# Shaping a minibinder against a Nudix hydrolase domain

The target was a Nudix hydrolase domain-containing protein from the Microgenomates group. Its binding site combined a hydrophobic patch, spread over strands and helices, with a border of charged residues. The starting minibinder, 76 residues long, met this surface mainly with its second helix, the following loop and its third helix.

Target sequence: MAERKEAHEKHGVVFILFDGKRLQLEERIKPQDQFFGYTVIPGGKIEPGEEIYSALRRELLEEYGVKLKEAFGLGDVQRVEDGGSLNVLHIFLVTRWDGDLSNPEGVNRHIEATFSEAGVLCRHPISQKILELLEGKLFGQDC

Starting binder: PSEEEEEAYREALREAVEQAEEILERMKEEGADPEEYRSLLVMYKVGKLMLRDSAFREDPSPDIPLIANYRKNYLQ

Here is the predicted structure of the unmutated complex.
Amino acid sequence: MAERKEAHEKHGVVFILFDGKRLQLEERIKPQDQFFGYTVIPGGKIEPGEEIYSALRRELLEEYGVKLKEAFGLGDVQRVEDGGSLNVLHIFLVTRWDGDLSNPEGVNRHIEATFSEAGVLCRHPISQKILELLEGKLFGQDC
Amino acid sequence: PSEEEEEAYREALREAVEQAEEILERMKEEGADPEEYRSLLVMYKVGKLMLRDSAFREDPSPDIPLIANYRKNYLQ
């Protein structure tokens, strides 16, 4: 029985692991990746039936080998993909975790960067929007 | 997590944030290197956010990366 694929909302989590000085970025190095050649803020898909915090916990463990302890929601970033699908990225600032950061899957290259360095390295428009959302959260209420 | 451990975490964080605020004011008055000022300012803003109620929290970690990096880079 052929399964009909509808143009749908896709949901993902994106996480900014911040240790007080630097945050974690990843360089996408697989040619078939839609972000091939970009340095981006890490994240992953929310699986069908998966709660947002379960997805965040799972992605941190899979990509960095750490146990989530504390995170702050920063809002979402939405993008209409080619073909009309809506991609909704739920953005988190992660400030506490248990374990040492590692690269268990070894699929992408991990990069540590200051906030200023991330602004230069993250050239994809989606990553720029995520950094703008973080900046607004940190600085926008003090005016 | 024990209430005592979480209180110690928040006290250490509050102290770091208060000290960072004082350092930032001095840097502004003395015309410090803009990149050093920006780095501490970002740490300070994140620290203040962490003192607010979080959107998600699990069992506390004994490791507090922000405080450790603050102490390493700004307290000598």

All structures and binding outcomes here were computed, not measured. Each step applied one or more swaps to the best design so far, and a variant was carried forward only if it was predicted to bind better.

## The central helix and its flanking contacts

Once A55I was made, the predicted interaction with the target was weakened. The binder's Ala55 had packed on target Phe72 and made a backbone hydrogen bond to target Tyr53. Isoleucine touched both and paired with the backbone of target Ala71, but binder Phe56 lost its packing on Tyr53. The branched side chain may have disturbed its neighbor's fit.

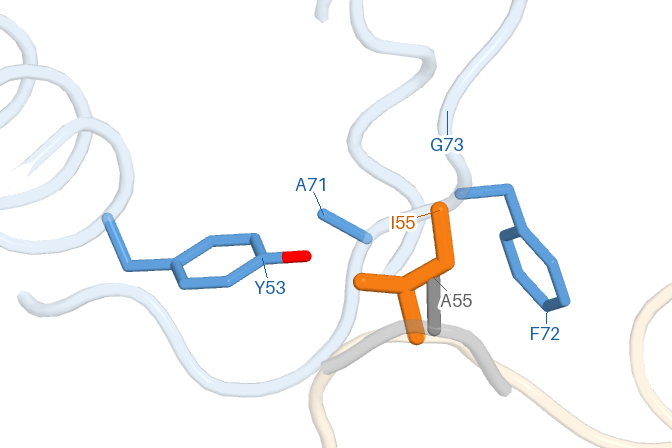
A55I near target Tyr53, Ala71 and Phe72, with the old side chain gray, the new one orange and target residues blue. Here and below, any dashes link polar atoms that lie close in one sampled model; the text counts only contacts that most of the models share.

Versus the best design so far, the V46I variant was probably a far weaker binder. Binder Val46 had rested on target Phe18, Leu93 and Leu138, and with isoleucine no reliable binding arrangement emerged. One extra methylene group had a large effect, suggesting a closely fitted space.

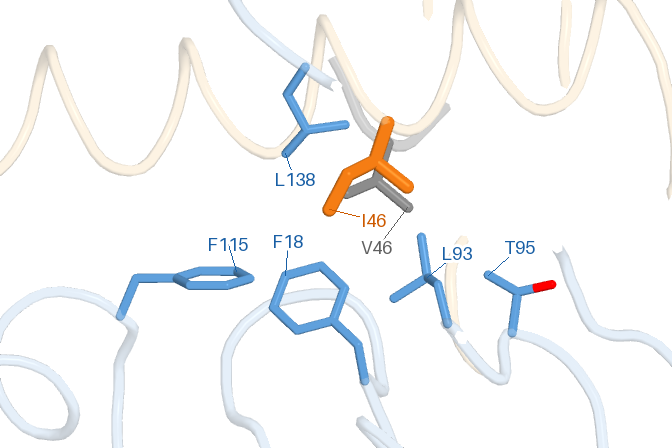
V46I near target Phe18, Leu93 and Leu138.

When P65S was modeled, the complex was greatly destabilized. Binder Pro65, in the third helix, had packed on target Asp19 and Trp97, whereas the serine variant could not be placed with confidence. Proline offers both a nonpolar ring and a constrained backbone, and serine supplies neither.

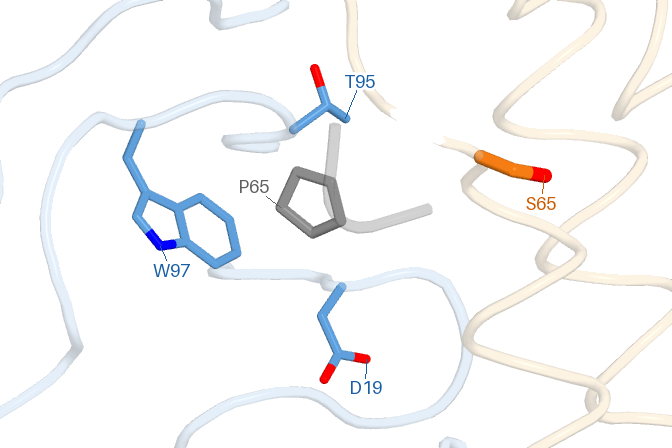
P65S laid onto the earlier design's pose, near target Asp19 and Trp97.

With P65L in place, the computed interaction was weakened, though less severely. Leucine still packed on target Trp97 but not Asp19, and binder Leu49 and Ser54 lost contact with target Phe72. A nonpolar side chain apparently replaced only part of what proline provided.

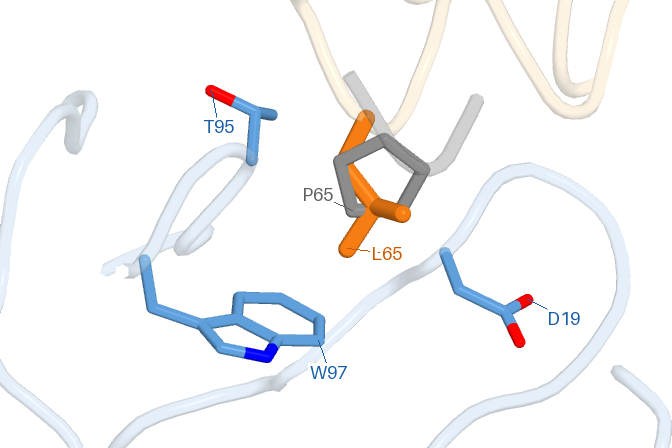
P65L near target Asp19, Thr95 and Trp97.

The L49E variant was predicted to bind far more weakly than the best design so far. Binder Leu49, on the second helix, had packed on target Phe72, and glutamate left the binding arrangement uncertain. Placing a charge against this hydrophobic surface probably carried a heavy desolvation cost.

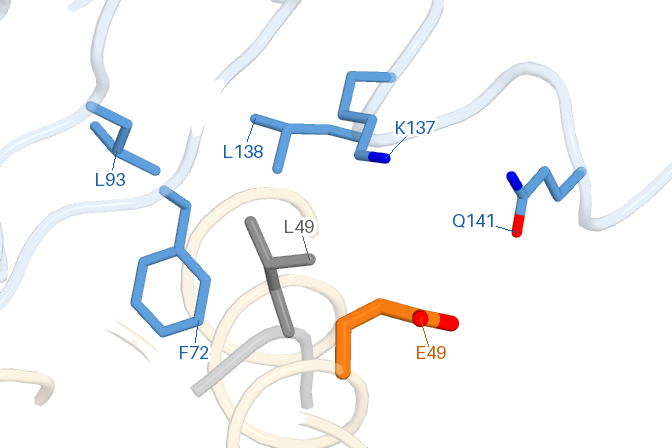
L49E laid onto the earlier design's pose, near target Phe72 and Leu138.

Modeling V42F+L49I+N73D sharply destabilized the complex. Binder Val42 had packed on target Phe18 and Phe115, Leu49 on target Phe72, and Asn73 had hydrogen-bonded to target Lys21. No dependable structure of the complex emerged. Crowding among aromatic rings at position 42 was plausible, but the swaps could not be separated.

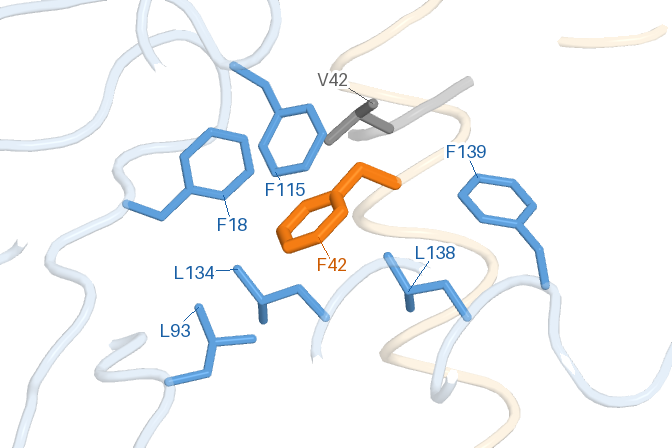
V42F near target Phe18 and Phe115.

## The edges of the hydrophobic patch

Once D63F was made, the predicted interaction was severely undermined. The binder's loop residue Asp63 had no steady target contact, yet the variant found no convincing placement. The contacts did not explain this, although aspartate may have helped shape the loop.

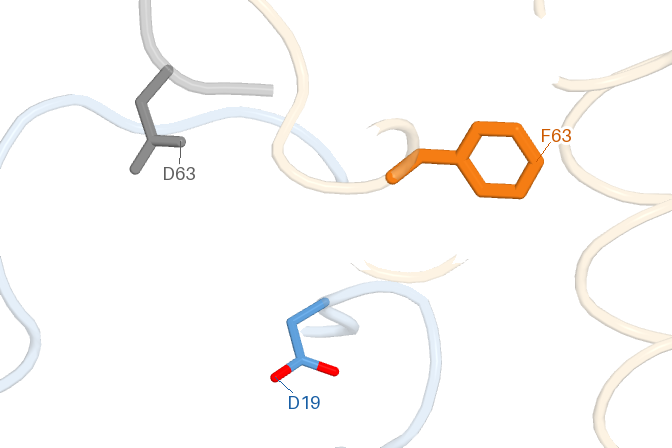
D63F laid onto the earlier design's pose, near target Asp19.

Versus the best design so far, Y9S+E35V+M43D was expected to bind far more weakly. Binder Tyr9 and Glu35 had hydrogen-bonded to target Glu70 and Ser116, respectively, while Met43 packed on target Gly20. The swaps shortened the tyrosine, removed a carboxylate and replaced nonpolar packing with a charge. Any could have contributed to the lack of a reliable pose.

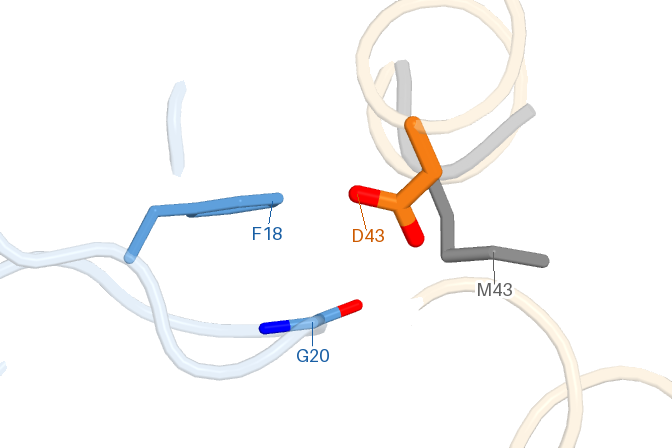
M43D near target Phe18 and Gly20.

When E6R+V46F+E58M was modeled, the complex was strongly destabilized. Binder Glu6 and Glu58 had formed salt bridges with target Arg96 and Arg57, respectively, and neither replacement could do so. Phenylalanine also added bulk where isoleucine had already fared poorly. The resulting placement was too uncertain to reveal which change mattered most.

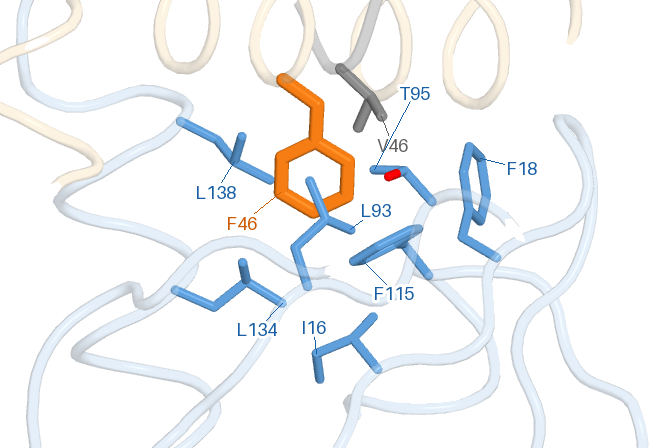
V46F near target Phe18, Leu93 and Leu138.

After F56V+S61K+N73W, the computed interaction was weaker. Binder Val56 kept phenylalanine's contacts with target Tyr53 and Ala71 but no longer reached target Leu68. Position 61 lost its backbone hydrogen bond to target Arg96, and position 73 exchanged a hydrogen bond to target Lys21 for packing. These losses plausibly added up.

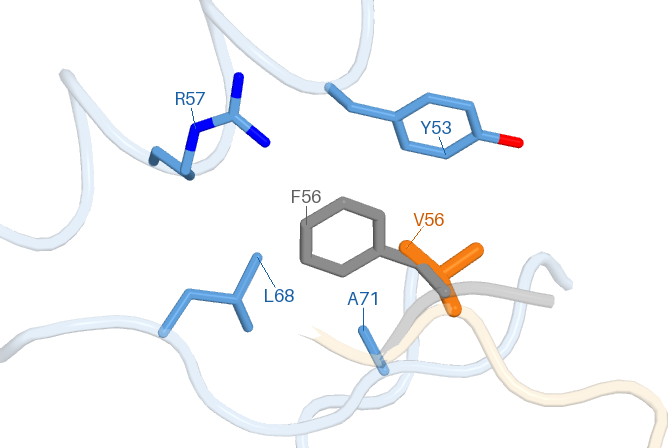
F56V near target Tyr53, Leu68 and Ala71.

## The surroundings of target Phe72 and the third helix

The S39N+D53M+A68L variant was probably a stronger binder, and it became the best design so far. Binder Asp53 had only grazed target Phe72, whereas methionine packed against it. Binder Asn39 brushed target Lys21 and Thr114, and binder Leu68 made no steady contact. Nearby, binder Leu49 traded target Phe72 for Leu138, and Arg52 gained a hydrogen bond to the backbone of target Lys137. Removing a charge beside the aromatic ring may have helped, but no swap was tested alone.

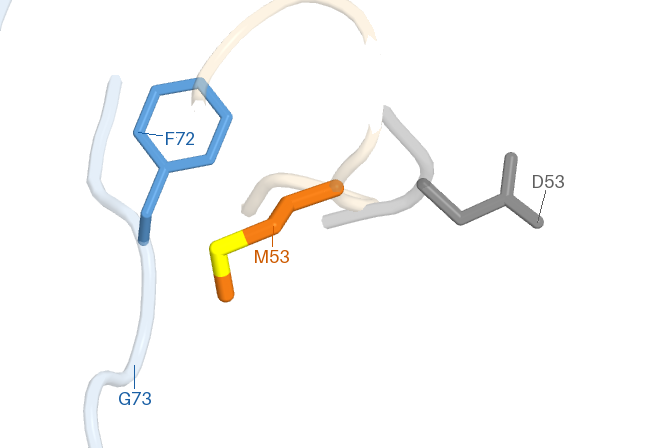
D53M near target Phe72 and Gly73, with the old binder laid onto the new pose.

When Y70F was modeled, the complex was stabilized, and this swap was also carried forward. Neither tyrosine nor phenylalanine at this third-helix position touched the target steadily, and binder Pro65 actually lost a contact with target Thr95. The contacts did not account for the gain.

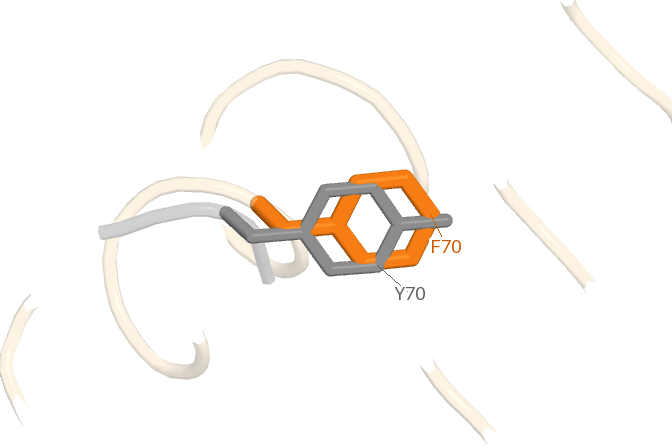
Y70F, with no target residue close enough to be drawn.

Once L41I+M50N+N69Q was introduced, the predicted interaction was greatly weakened. Binder position 41 still packed on target Phe139, but Asn50 kept only target Phe72 and lost methionine's contact with Thr95. Binder Gln69 lost asparagine's hydrogen bond to the backbone of target Asp19, and binder Met53 came off Phe72. Poorer nonpolar coverage and the missing bond may both have mattered.

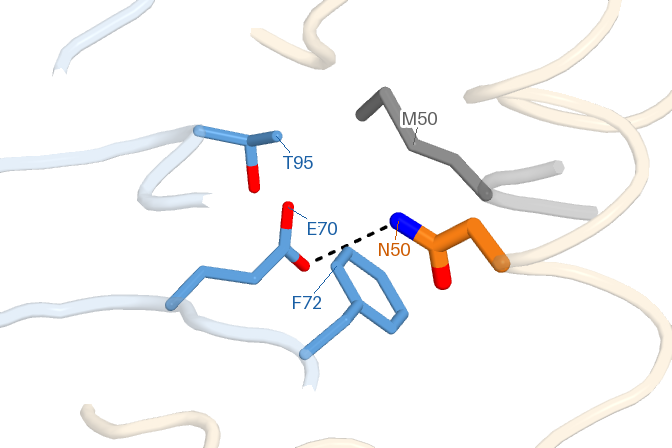
M50N near target Glu70, Phe72 and Thr95.

Versus the best design so far, K45F+V46S+F56R was probably a much weaker binder. Binder Lys45 had packed on target Leu138 and Phe139, Val46 on target Phe18 and Leu138, and Phe56 on target Tyr53 and Leu68. No credible placement remained. Making two hydrophobic contact residues polar was a likely cost, although none of the swaps was isolated.

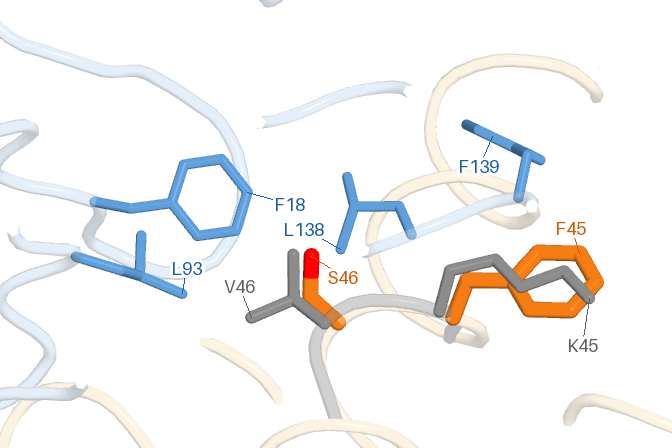
K45F and V46S laid onto the earlier design's pose, near target Phe18, Leu138 and Phe139.

## The connecting loop and the start of the third helix

Modeling S54M greatly destabilized the complex. Binder Ser54 had made only glancing contact with target Phe72, so lost contacts hardly explained why the variant had no reliable pose. The loop may have needed a small or polar residue here.

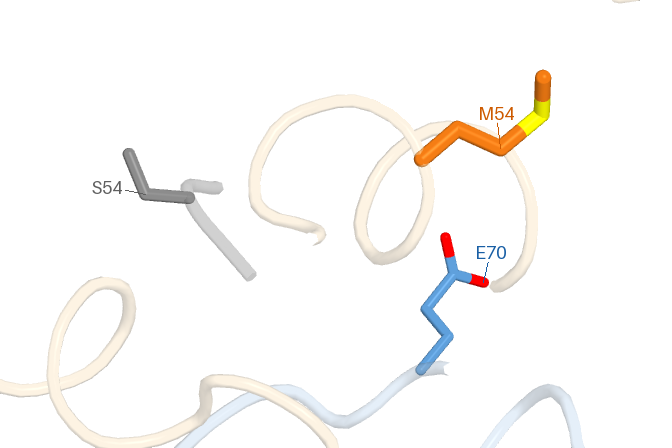
S54M laid onto the earlier design's pose, near target Glu70.

Once M53Q was made, the predicted interaction was strengthened, and the variant became the best design so far. Glutamine retained methionine's packing on target Phe72 and added a hydrogen bond to the backbone of target Gly73. Binder Glu58 also gained a backbone hydrogen bond to target Arg96. A long, neutral side chain with a polar tip seemed to suit a site offering both a ring and accessible backbone.

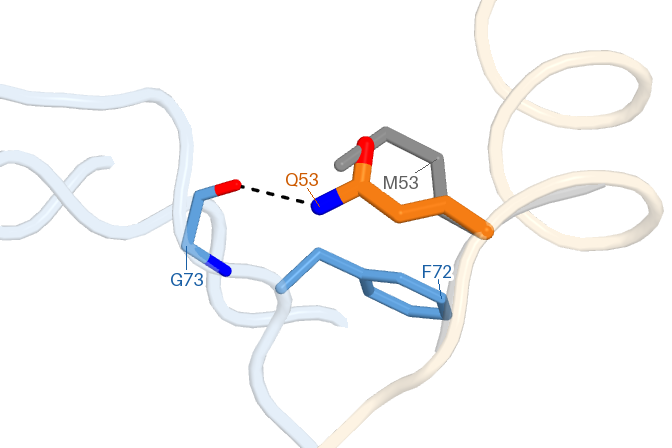
M53Q near target Phe72 and Gly73.

The L66Q variant was expected to bind far more weakly than the best design so far. Binder Leu66 had packed on target Gly20, whereas glutamine contacted target Asp19 and Trp97 and hydrogen-bonded to the latter's backbone. Meanwhile, binder Glu58 lost its salt bridge to target Lys69 and its bond to Arg96. The new contacts apparently did not repay these losses.

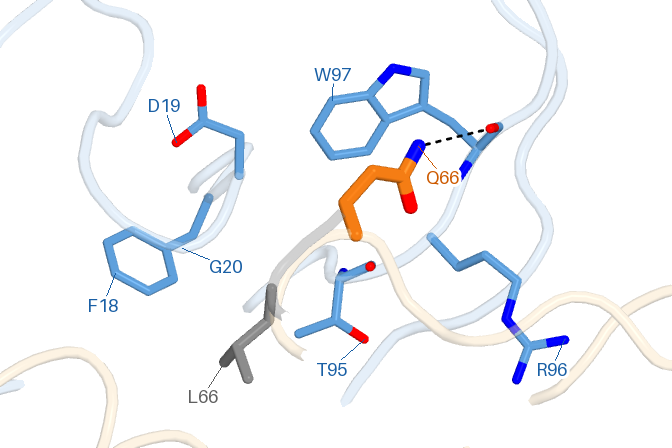
L66Q near target Asp19, Gly20 and Trp97.

When P60V+S61D+L66Q was modeled, the complex was again much less stable. Binder positions 60 and 61 only skimmed target Arg96, before and after, so the added aspartate gained no salt bridge. Gln66 packed on Arg96 instead of target Gly20, and binder Glu58 lost the same two bonds. L66Q alone had been enough to cause a large decline.

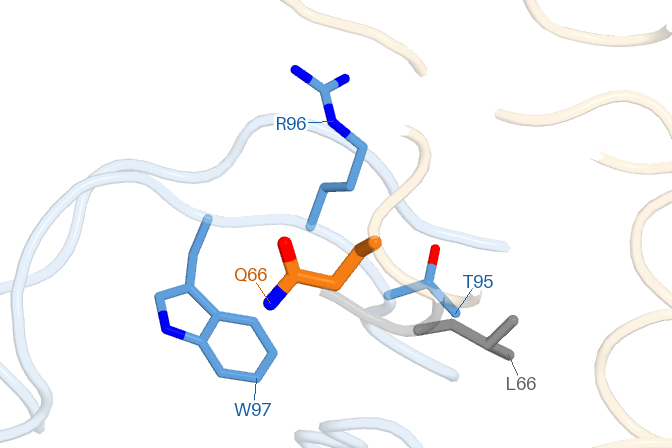
L66Q near target Thr95, Arg96 and Trp97, with the old binder laid onto the new pose.

## What the target asks of a binder

The best design overall carried S39N+D53Q+A68L+Y70F. It had a confidently modeled interface and was predicted to bind far better than the starting design.

Final binder: PSEEEEEAYREALREAVEQAEEILERMKEEGADPEEYRNLLVMYKVGKLMLRQSAFREDPSPDIPLILNFRKNYLQ

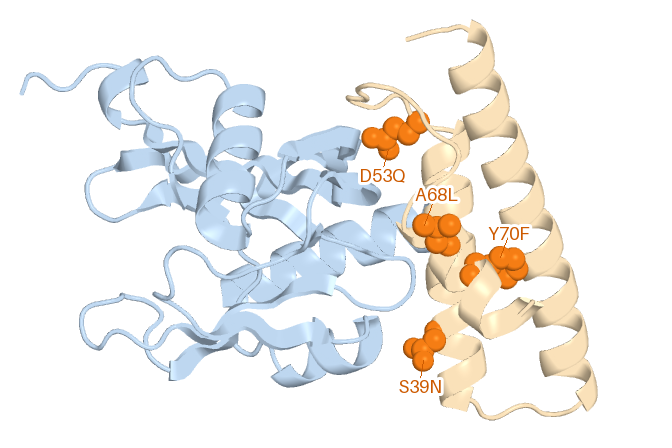
The final complex, with the target pale blue, the binder pale orange and side chains that differ from the start as orange spheres.

The predictions favored a closely fitted nonpolar face on the second helix. Binder Val42 and Val46 covered target Phe18, Leu41 and the stem of Lys45 met target Phe139, and Leu49 and Met50 lay on target Phe72. Valine was preferred at position 46, where even isoleucine was too great a change.

In the loop, the models favored glutamine at binder position 53, combining packing with a backbone hydrogen bond, and the small residues Ser54 and Ala55. The best design kept Phe56 against target Tyr53 and Leu68, with salt bridges from binder Arg57 to target Glu70 and from binder Glu58 and Asp59 to target Lys69. In the third helix, Pro65 against target Trp97, Leu66 against target Gly20 and, away from the interface, Phe70 were preferred.

The predictions argued against a negative charge at binder position 49, added bulk at 46, 54 or 55, an aromatic ring in place of Asp63, and polar replacements for Pro65 or Leu66. A new hydrogen bond appeared most useful when it preserved the packing already there.